# Design review: an antibody Fv against UPF0250 protein M301_2609

The target was UPF0250 protein M301_2609 from Pseudomonadota, possibly one domain of it.

Target sequence: MADIEPHTAPPLIDFPTDFPIKVMGNTESQFPETVILLIQTIVPTFNPENIESRISSSGKYTSLTCTVRVESQVQLDDIYRLISAHPLVKFAL

Starting Fv, numbered sequentially along each chain: VH: EVQLVQSGAEVKKPGESLKISCKGSGYTSSKNQIGWVRQMPGKGLEWMGYIIHLIDYIRYSEKFKVQVTISADKSISTAYLQWSSLKASDTAMYYCARKDSKKNPAAGYKVWGQGTLVTVSS VL: DIVMTQTPLSLSVTPGQPASISCRSSQSLLYSNGNILLHWYLQKPGQSPQLLIYENSKRASGVPDRFSGSGSGTDFTLKISRVEAEDVGVYYCMQMMSQVETFGQGTKVEIK

Co-folded model of the target and the binder:
């Protein structure tokens, strides 16, 4: 019986780390600044210059990739919880 | 340039309700984080909590979260601190203060209101 | 909660002499990106608090260069190289490492 463990446990994120959080919403002027503020609520040192923005081909949706310095899984989970609850956010990955 | 203007001093009796205000000038400050700080007579500063009214986020000190309600009206850039039933031990100076979430919210409370003296006595 | 402990609680200084105030935190205030989330406030008699030093070592706008902050992790110092009459008041350290923010007890600085 060979013990094969390629999927036995999820890989752990080694904290602290720079983590890419992708946030999607309808294209509008308040969306980027709202996402920045949501992240800064949990990570007050978050630098908005660490955001890469893309707009869907139709122009209807905006995706923000926010690279955030995070120190724990609890902190990362709190960021996702706060972001995902906001009405302007369609989803976060 | 940017100011926080608080409502005037209050003299109240125990059991009465009270809502004090903190209005920001420079209307683009809707993103600001407004903190509330208590200073009892002759004592130090105590952080009570803050609100980020653009995102409806409120955080309380555990000590104060049952005693007060923090709220805001973002349409007029005003934050509020409210008691449903005042006690004599609520006699204190109450300050509001603002972080600058636009540039660096980690830089602390840059702008302070003038304070609202609340006196609660029979 | 992160406990902030200041020493001394009171300090009497001859004008022109240096002053030093210590602040110790119960947990590290160093964020992994190098930011130190420790601030100093001054409350002059009869006035609102004012930001003096932010992020441990950065002077707020208009603050004279005789004020300096230093320290690491859990142990911080505010220095006034030459105390002036307008420097009297109560000095507070404060942490923003946690979302539950806390002040030290304050250090009253007087001129003798």
């Amino acid at each position: 019986m060979a013990d094969i463990e390629p999927h036995t446990a999820p890989p752990l994120i080694d904290f602290p780390t720079d983590f890419p959080i992708k946030v999607m919403g309808n294209t509008e002027s308040q969306f980027p600044e709202t996402v920045i503020l949501l992240i800064q609520t949990i990570v007050p040192t978050f630098n908005p210059e660490n955001i890469e923005s893309r707009i869907s081909s139709s122009g209807k949706y905006t995706s923000l990739t926010c690279t955030v310095r995070v120190e724990s899984q609890v902190q990362l989970d709190d960021i996702y919880r706060l972001i995902s609850a906001h009405p302007l956010v369609k989803f976060a990955l | 340039e940017v100011q926080l203007v608080q409502s005037g001093a209050e003299v109240k009796k125990p059991g009465e309700s009270l809502k004090i205000s903190c209005k920001g000038s420079g209307y683009t400050s809707s993103k600001n984080q407004i903190g509330w700080v208590r200073q009892m007579p002759g004592k130090g500063l105590e952080w009570m909590g803050y609100i980020i009214h653009l995102i409806d986020y409120i955080r309380y000190s555990e000590k104060f979260k049952v005693q007060v309600t923090i709220s805001a009206d973002k349409s007029i850039s005003t934050a509020y601190l409210q008691w449903s039933s005042l006690k004599a031990s609520d006699t204190a100076m109450y300050y509001c203060a603002r972080k600058d979430s636009k540039k660096n919210p980690a830089a602390g409370y840059k702008v302070w209101g003038q304070g609202t003296l609340v006196t609660v006595s029979s | 909660d992160i406990v902030m402990t200041q020493t001394p609680l009171s300090l009497s200084v001859t004008p022109g002499q240096p002053a030093s105030i210590s602040c110790r935190s119960s947990q590290s205030l160093l964020y992994s990106n190098g930011n130190i989330l420790l601030h100093w406030y001054l409350q002059k008699p009869g006035q609102s608090p004012q930001l003096l030093i932010y992020e441990n070592s950065k002077r707020a706008s208009g603050v004279p260069d005789r004020f300096s902050g230093s320290g690491s992790g859990t142990d911080f110092t505010l220095k006034i190289s030459r105390v002036e009459a307008e420097d009297v008041g109560v000095y507070y350290c404060m942490q923003m490492m946690s979302q539950v923010e806390t002040f030290g007890q304050g250090t009253k600085v007087e001129i003798k």

All structures and outcomes here were computed, and none was confirmed by experiment.

## Mutant 1

With light asparagine 33 changed to aspartate, predicted binding was about the same as for the starting design, which remained the incumbent. Both residues hydrogen-bonded to target Thr45, and the aspartate also lay against target Arg69. An acid suits that neighbour, but contacts lost from heavy Lys31 to target Glu33 and from heavy Pro105 to target Pro44 may have offset any benefit.

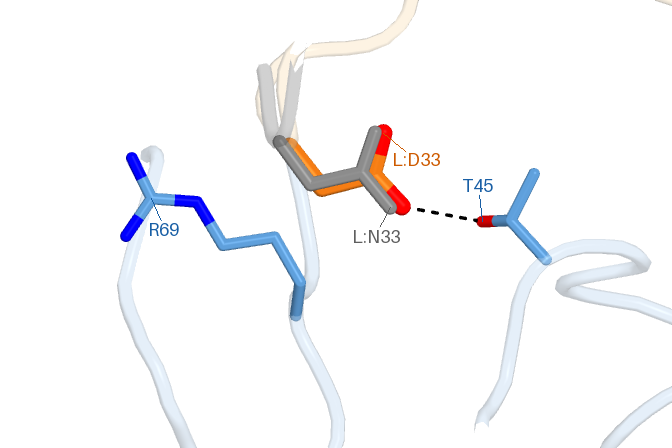
Light asparagine 33 to aspartate, with the old side chain gray, the new one orange, and target Thr45 and Arg69 blue. Only one of the repeated predictions is pictured each time, with dashes for its possible hydrogen bonds; the text goes by what most predictions agree on, which may be fewer bonds.

## Mutant 2

The mutant combining heavy serine 101 to threonine with light valine 100 to proline was predicted to perform far worse than the incumbent and was dropped. Heavy 101 lost its faint contact with target Leu37 and Gln40, and heavy Pro105 left target Pro44. Light 100 had no stable target contact in either form. These small changes hardly explained the loss, although proline may have distorted light CDR3.

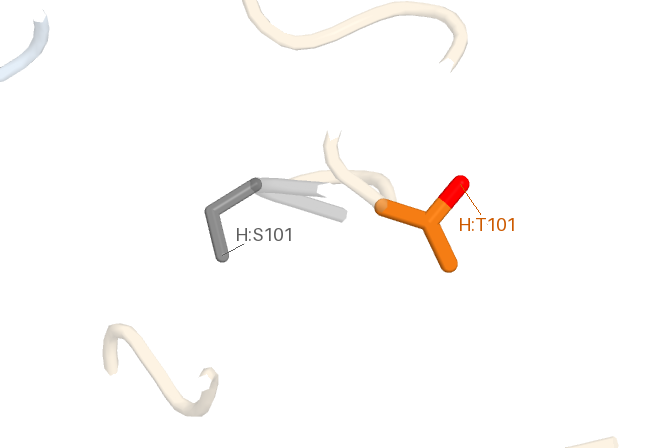
Heavy serine 101 to threonine, with the old binder laid onto the new pose and no target residue close enough to draw.

## Mutant 3

Changing heavy isoleucine 52 to threonine, heavy tyrosine 57 to asparagine and heavy serine 101 to glutamine left a far weaker predicted binder, and the incumbent stood. Heavy Ile52 and Tyr57 had rested on target Thr41, with the tyrosine also reaching target Leu82. The mutant could not be placed reliably on the target. Stripping nonpolar surface from heavy CDR2 was a plausible cause, but the glutamine could also have contributed.

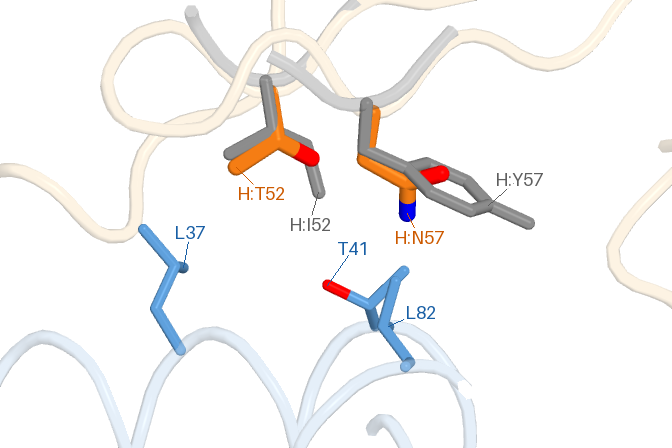
Heavy tyrosine 57 to asparagine and isoleucine 52 to threonine, laid onto the earlier pose beside target Leu37, Thr41 and Leu82.

## Mutant 4

Carrying heavy isoleucine 52 to valine, heavy leucine 54 to glycine and heavy proline 105 to valine, the Fv was predicted to bind worse than the incumbent and was set aside. Heavy Val52 and Gly54 only grazed target Thr41 and Leu37, where their larger predecessors had packed. Heavy Val105 kept the proline's contacts with target Gln40 and Pro44, while light Ser32 lost its packing against target Glu71. Thinner coverage of the target helix may have contributed.

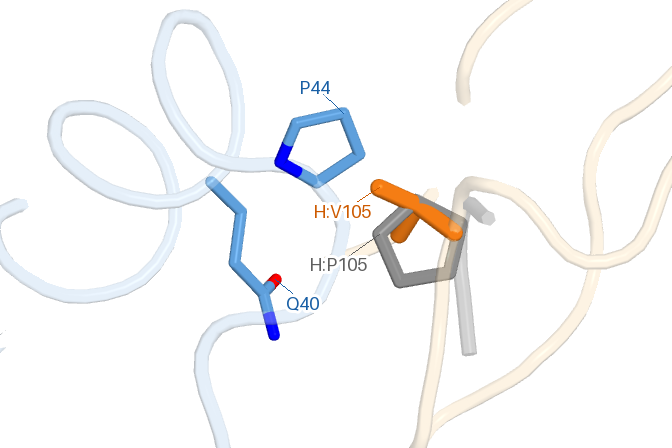
Heavy proline 105 to valine beside target Gln40 and Pro44.

## Mutant 5

For heavy isoleucine 55 to leucine, heavy serine 101 to isoleucine and light asparagine 35 to threonine, the computed verdict was neutral, and none was kept. Heavy Leu55 held target Leu37 and Leu38 but lost target His86, while heavy Ile101 settled against target Leu37. Light 35 stayed on target Thr45, light Tyr31 joined it there, and light Asn33 traded its hydrogen bond to that residue for packing. The exchanges apparently balanced.

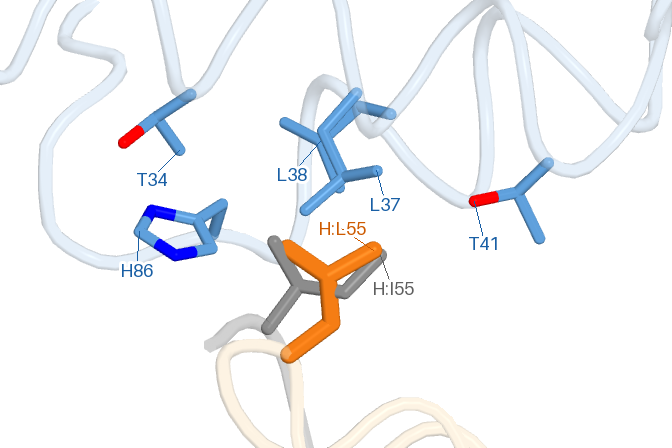
Heavy isoleucine 55 to leucine among target Thr34, Leu37, Leu38, Thr41 and His86.

## Mutant 6

With light glutamine 99 changed to glutamate, predicted binding was far weaker than for the incumbent, so glutamine stayed. It had only brushed target Thr41 and Ile42, yet the mutant had no dependable binding pose. The two side chains are nearly the same shape, which pointed to charge: a carboxylate is costly to shield from water without a compensating partner.

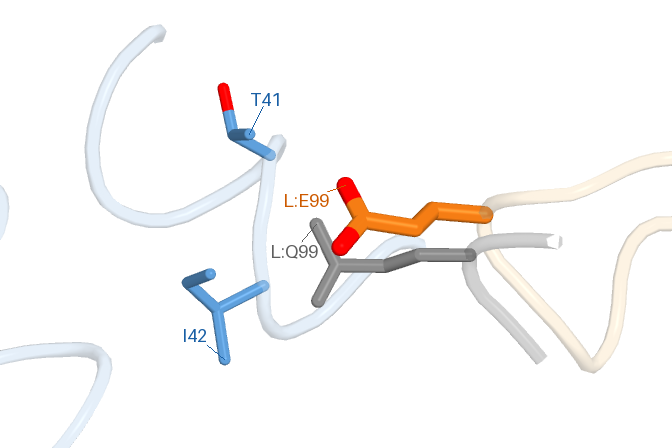
Light glutamine 99 to glutamate beside target Thr41 and Ile42.

## Mutant 7

The mutant with heavy serine 101 to threonine, heavy lysine 102 to leucine and light asparagine 33 to aspartate performed better in the predictions and became the incumbent. Heavy Lys102 had made no lasting contact, whereas leucine packed against target Ile36 and Leu37, a good match for this nonpolar part of the helix. Heavy Thr101 formed a backbone hydrogen bond to target Gln40, and light Asp33 again met target Thr45 and Arg69. Heavy Pro105 gained target Thr45, while heavy Ile52 and Ala106 lost packing on target Thr41 and Pro44, respectively.

Because the aspartate alone had been neutral, the heavy pair was the likelier source of the gain, though neither member was tested alone.

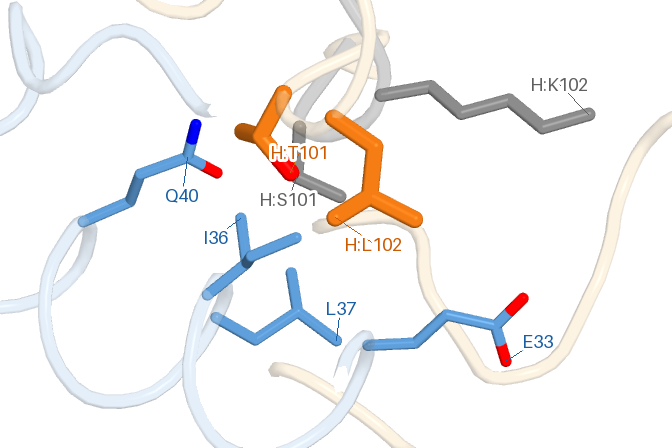
Heavy lysine 102 to leucine and serine 101 to threonine beside target Glu33, Ile36, Leu37 and Gln40.

## Mutant 8

Changing heavy leucine 54 to tyrosine and heavy threonine 101 to asparagine gave a far weaker predicted binder, and both substitutions were discarded. The leucine had sat against target Glu33 and Leu37, and the threonine's backbone had bonded to target Gln40. No trustworthy pose emerged, so crowding by the aromatic ring and a disturbed heavy CDR3 both remained conjectures.

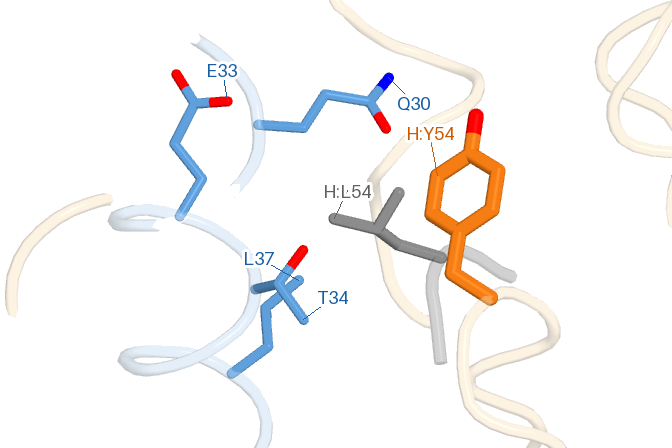
Heavy leucine 54 to tyrosine, laid onto the earlier pose beside target Gln30, Glu33, Thr34 and Leu37.

## Mutant 9

Carrying light methionine 96 to isoleucine, the Fv was predicted to bind like the incumbent, which was retained. Either side chain only skimmed target Pro44, so this light CDR3 position seemed indifferent to the nonpolar exchange. New packing between light Ser32 and target Arg69 brought no evident benefit.

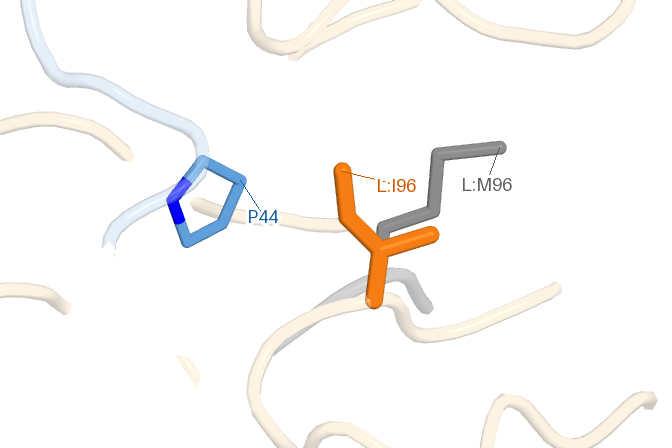
Light methionine 96 to isoleucine beside target Pro44.

## Mutant 10

For light methionine 96 to isoleucine together with light methionine 97 to arginine, the computed verdict was a gain, and both entered the incumbent. Light Met97 had scarcely reached target Glu71, whereas the long, positively charged arginine formed a salt bridge with it. Heavy Ile55 lost its contact with target His86. Since the isoleucine alone had been neutral, the arginine and its charge pairing most likely accounted for the improvement.

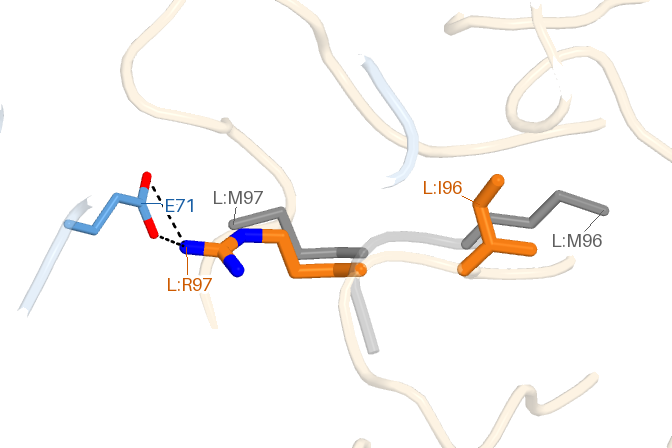
Light methionine 97 to arginine and methionine 96 to isoleucine, with target Glu71.

## Mutant 11

With light leucine 30 changed to isoleucine and light asparagine 35 to proline, predicted binding was weaker, and the incumbent stood. Light 30 lost a marginal contact with target Glu71. Light Pro35 still lay against target Thr45, but light Asp33 no longer hydrogen-bonded to it. Proline's constrained backbone or isoleucine's branching may have shifted light CDR1.

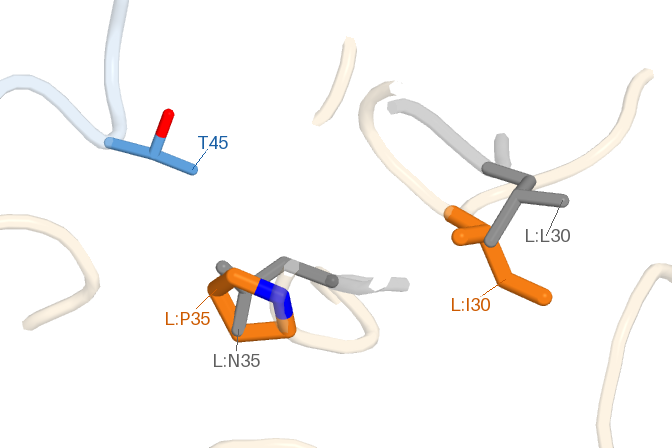
Light asparagine 35 to proline and leucine 30 to isoleucine, with target Thr45.

## Mutant 12

The heavy tyrosine 57 to serine mutant was predicted to perform better than the incumbent and replaced it. Tyrosine had packed against target Thr41 and Leu82, while serine only grazed the former, so the local contacts did not explain the gain. Elsewhere, heavy Leu102 gained target Glu33 and heavy Pro105 gained target Asn47, while heavy Ile52 left target Leu37. Removing the ring may have let heavy CDR3 seat more closely.

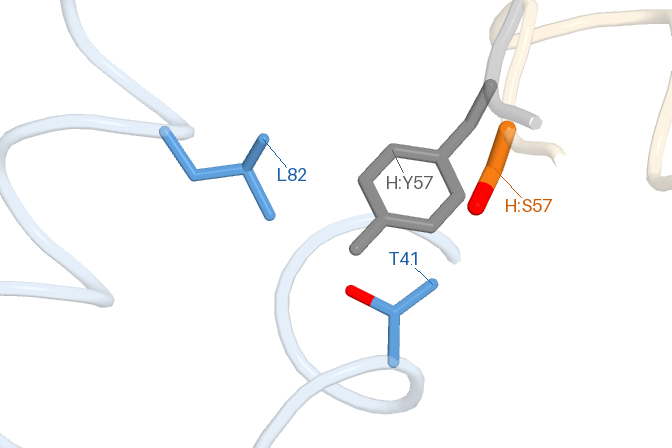
Heavy tyrosine 57 to serine, with target Thr41 and Leu82.

## Mutant 13

Changing heavy serine 57 to valine, heavy alanine 106 to threonine and light serine 98 to threonine left a weaker predicted binder that was not kept. Heavy Ala106 had shared a backbone-to-backbone hydrogen bond with target Pro44, and threonine instead packed against target Thr45. Heavy Thr101 lost its hydrogen bond to target Gln40, and heavy Pro105 moved from target Phe46 and Asn47 to Gln40.

Heavy Val57 made only glancing contacts, and light 98 had no steady ones. The pattern suggested a displaced heavy CDR3, though no single substitution could be blamed.

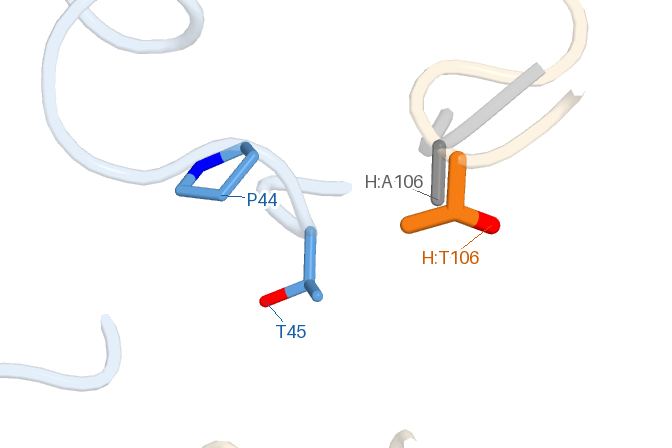
Heavy alanine 106 to threonine beside target Pro44 and Thr45.

## Mutant 14

Carrying heavy serine 57 to valine and light asparagine 56 to alanine, the Fv was predicted to bind worse, leaving the incumbent unchanged. The valine packed against target Thr41 and light Leu37 gained target Pro44, but heavy Pro105 again lost target Asn47. Light 56 had no persistent target contact before or after. Both valine mutants thus gave up a contact that had arrived with serine, hinting that extra bulk altered the fit, although valine was never tested alone.

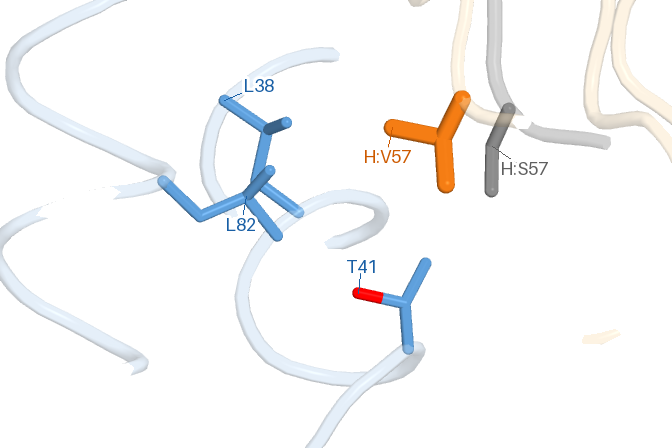
Heavy serine 57 to valine, with target Leu38, Thr41 and Leu82.

## Mutant 15

For heavy leucine 54 to glutamine, light tyrosine 31 to asparagine and light serine 32 to glutamate, the computed verdict was a large loss, and all were dropped. Light Tyr31 had packed against target Val43, Thr45, Arg69 and Glu71, with hydrogen bonds to target Gln75 and the Arg69 backbone. Light Ser32 had touched target Pro16 and bonded to target Arg69 and Glu71. Heavy Leu54 had rested on target Gln30.

The mutant's placement was too uncertain to interpret. Losing the ring and putting an acid near target Glu71 were both plausible costs.

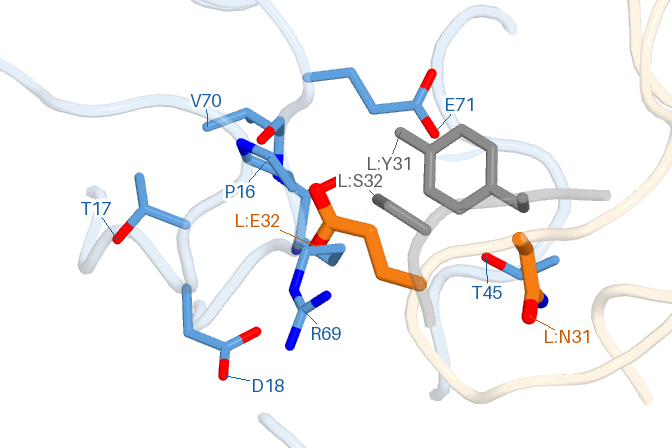
Light tyrosine 31 to asparagine and serine 32 to glutamate, laid onto the earlier pose with target Pro16, Thr17, Asp18, Thr45, Arg69, Val70 and Glu71.

## Mutant 16

With heavy isoleucine 55 changed to serine and heavy alanine 106 to leucine, predicted binding was far weaker, and the incumbent stayed. The isoleucine had covered target Thr34, Leu37 and Leu38, and the alanine had made the backbone bond to target Pro44. No reliable complex was obtained. Serine may have left the nonpolar patch uncovered, and leucine may have obstructed the close backbone approach.

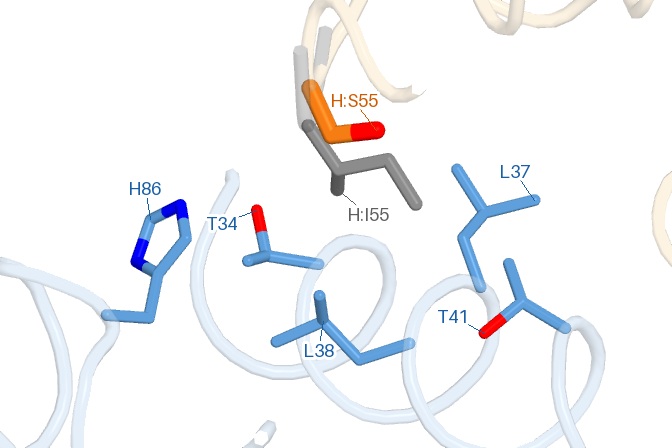
Heavy isoleucine 55 to serine, laid onto the earlier pose with target Thr34, Leu37, Leu38, Thr41 and His86.

## The final design and what the target wants

Mutant 12 was the best overall, with a confidently modelled interface and far better predicted binding than the start. It carried heavy Ser57, Thr101 and Leu102 and light Asp33, Ile96 and Arg97.

Final sequence: VH: EVQLVQSGAEVKKPGESLKISCKGSGYTSSKNQIGWVRQMPGKGLEWMGYIIHLIDSIRYSEKFKVQVTISADKSISTAYLQWSSLKASDTAMYYCARKDTLKNPAAGYKVWGQGTLVTVSS VL: DIVMTQTPLSLSVTPGQPASISCRSSQSLLYSDGNILLHWYLQKPGQSPQLLIYENSKRASGVPDRFSGSGSGTDFTLKISRVEAEDVGVYYCMQIRSQVETFGQGTKVEIK

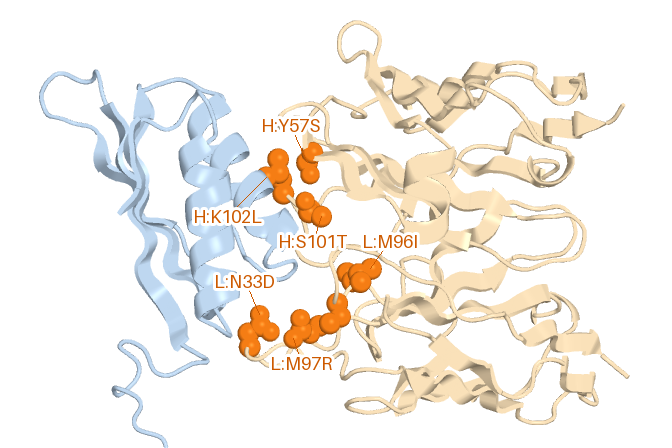
The whole final complex, with the target pale blue, the binder pale orange and the side chains that differ from the start as orange spheres.

On the heavy chain, the predictions favored aliphatic side chains at 55 and 102 against the helix around target Leu37, flanked by heavy Leu54 on target Gln30 and a salt bridge from heavy Lys31 to target Glu33. They also favored a small serine at heavy 57 and a close-fitting CDR3, with heavy Thr101 bonding to target Gln40, heavy Pro105 lying along target Thr45 to Asn47, and the small heavy Ala106 meeting the target Pro44 backbone.

On the light chain, they favored an aromatic, hydrogen-bonding Tyr31, a small polar Ser32 and a positive Arg97, all around target Glu71. Light Asp33, Asn35 and Leu37 surrounded target Thr45, and a neutral light Gln99 bonded to the target Thr41 backbone.

The clearest thing to avoid in the predictions was glutamate at light 99. On the weaker evidence of combined substitutions, they also disfavored replacing light Tyr31 and Ser32, proline at light 35 or 100, serine at heavy 55, valine at heavy 57, replacing heavy Leu54, and added bulk at heavy 106.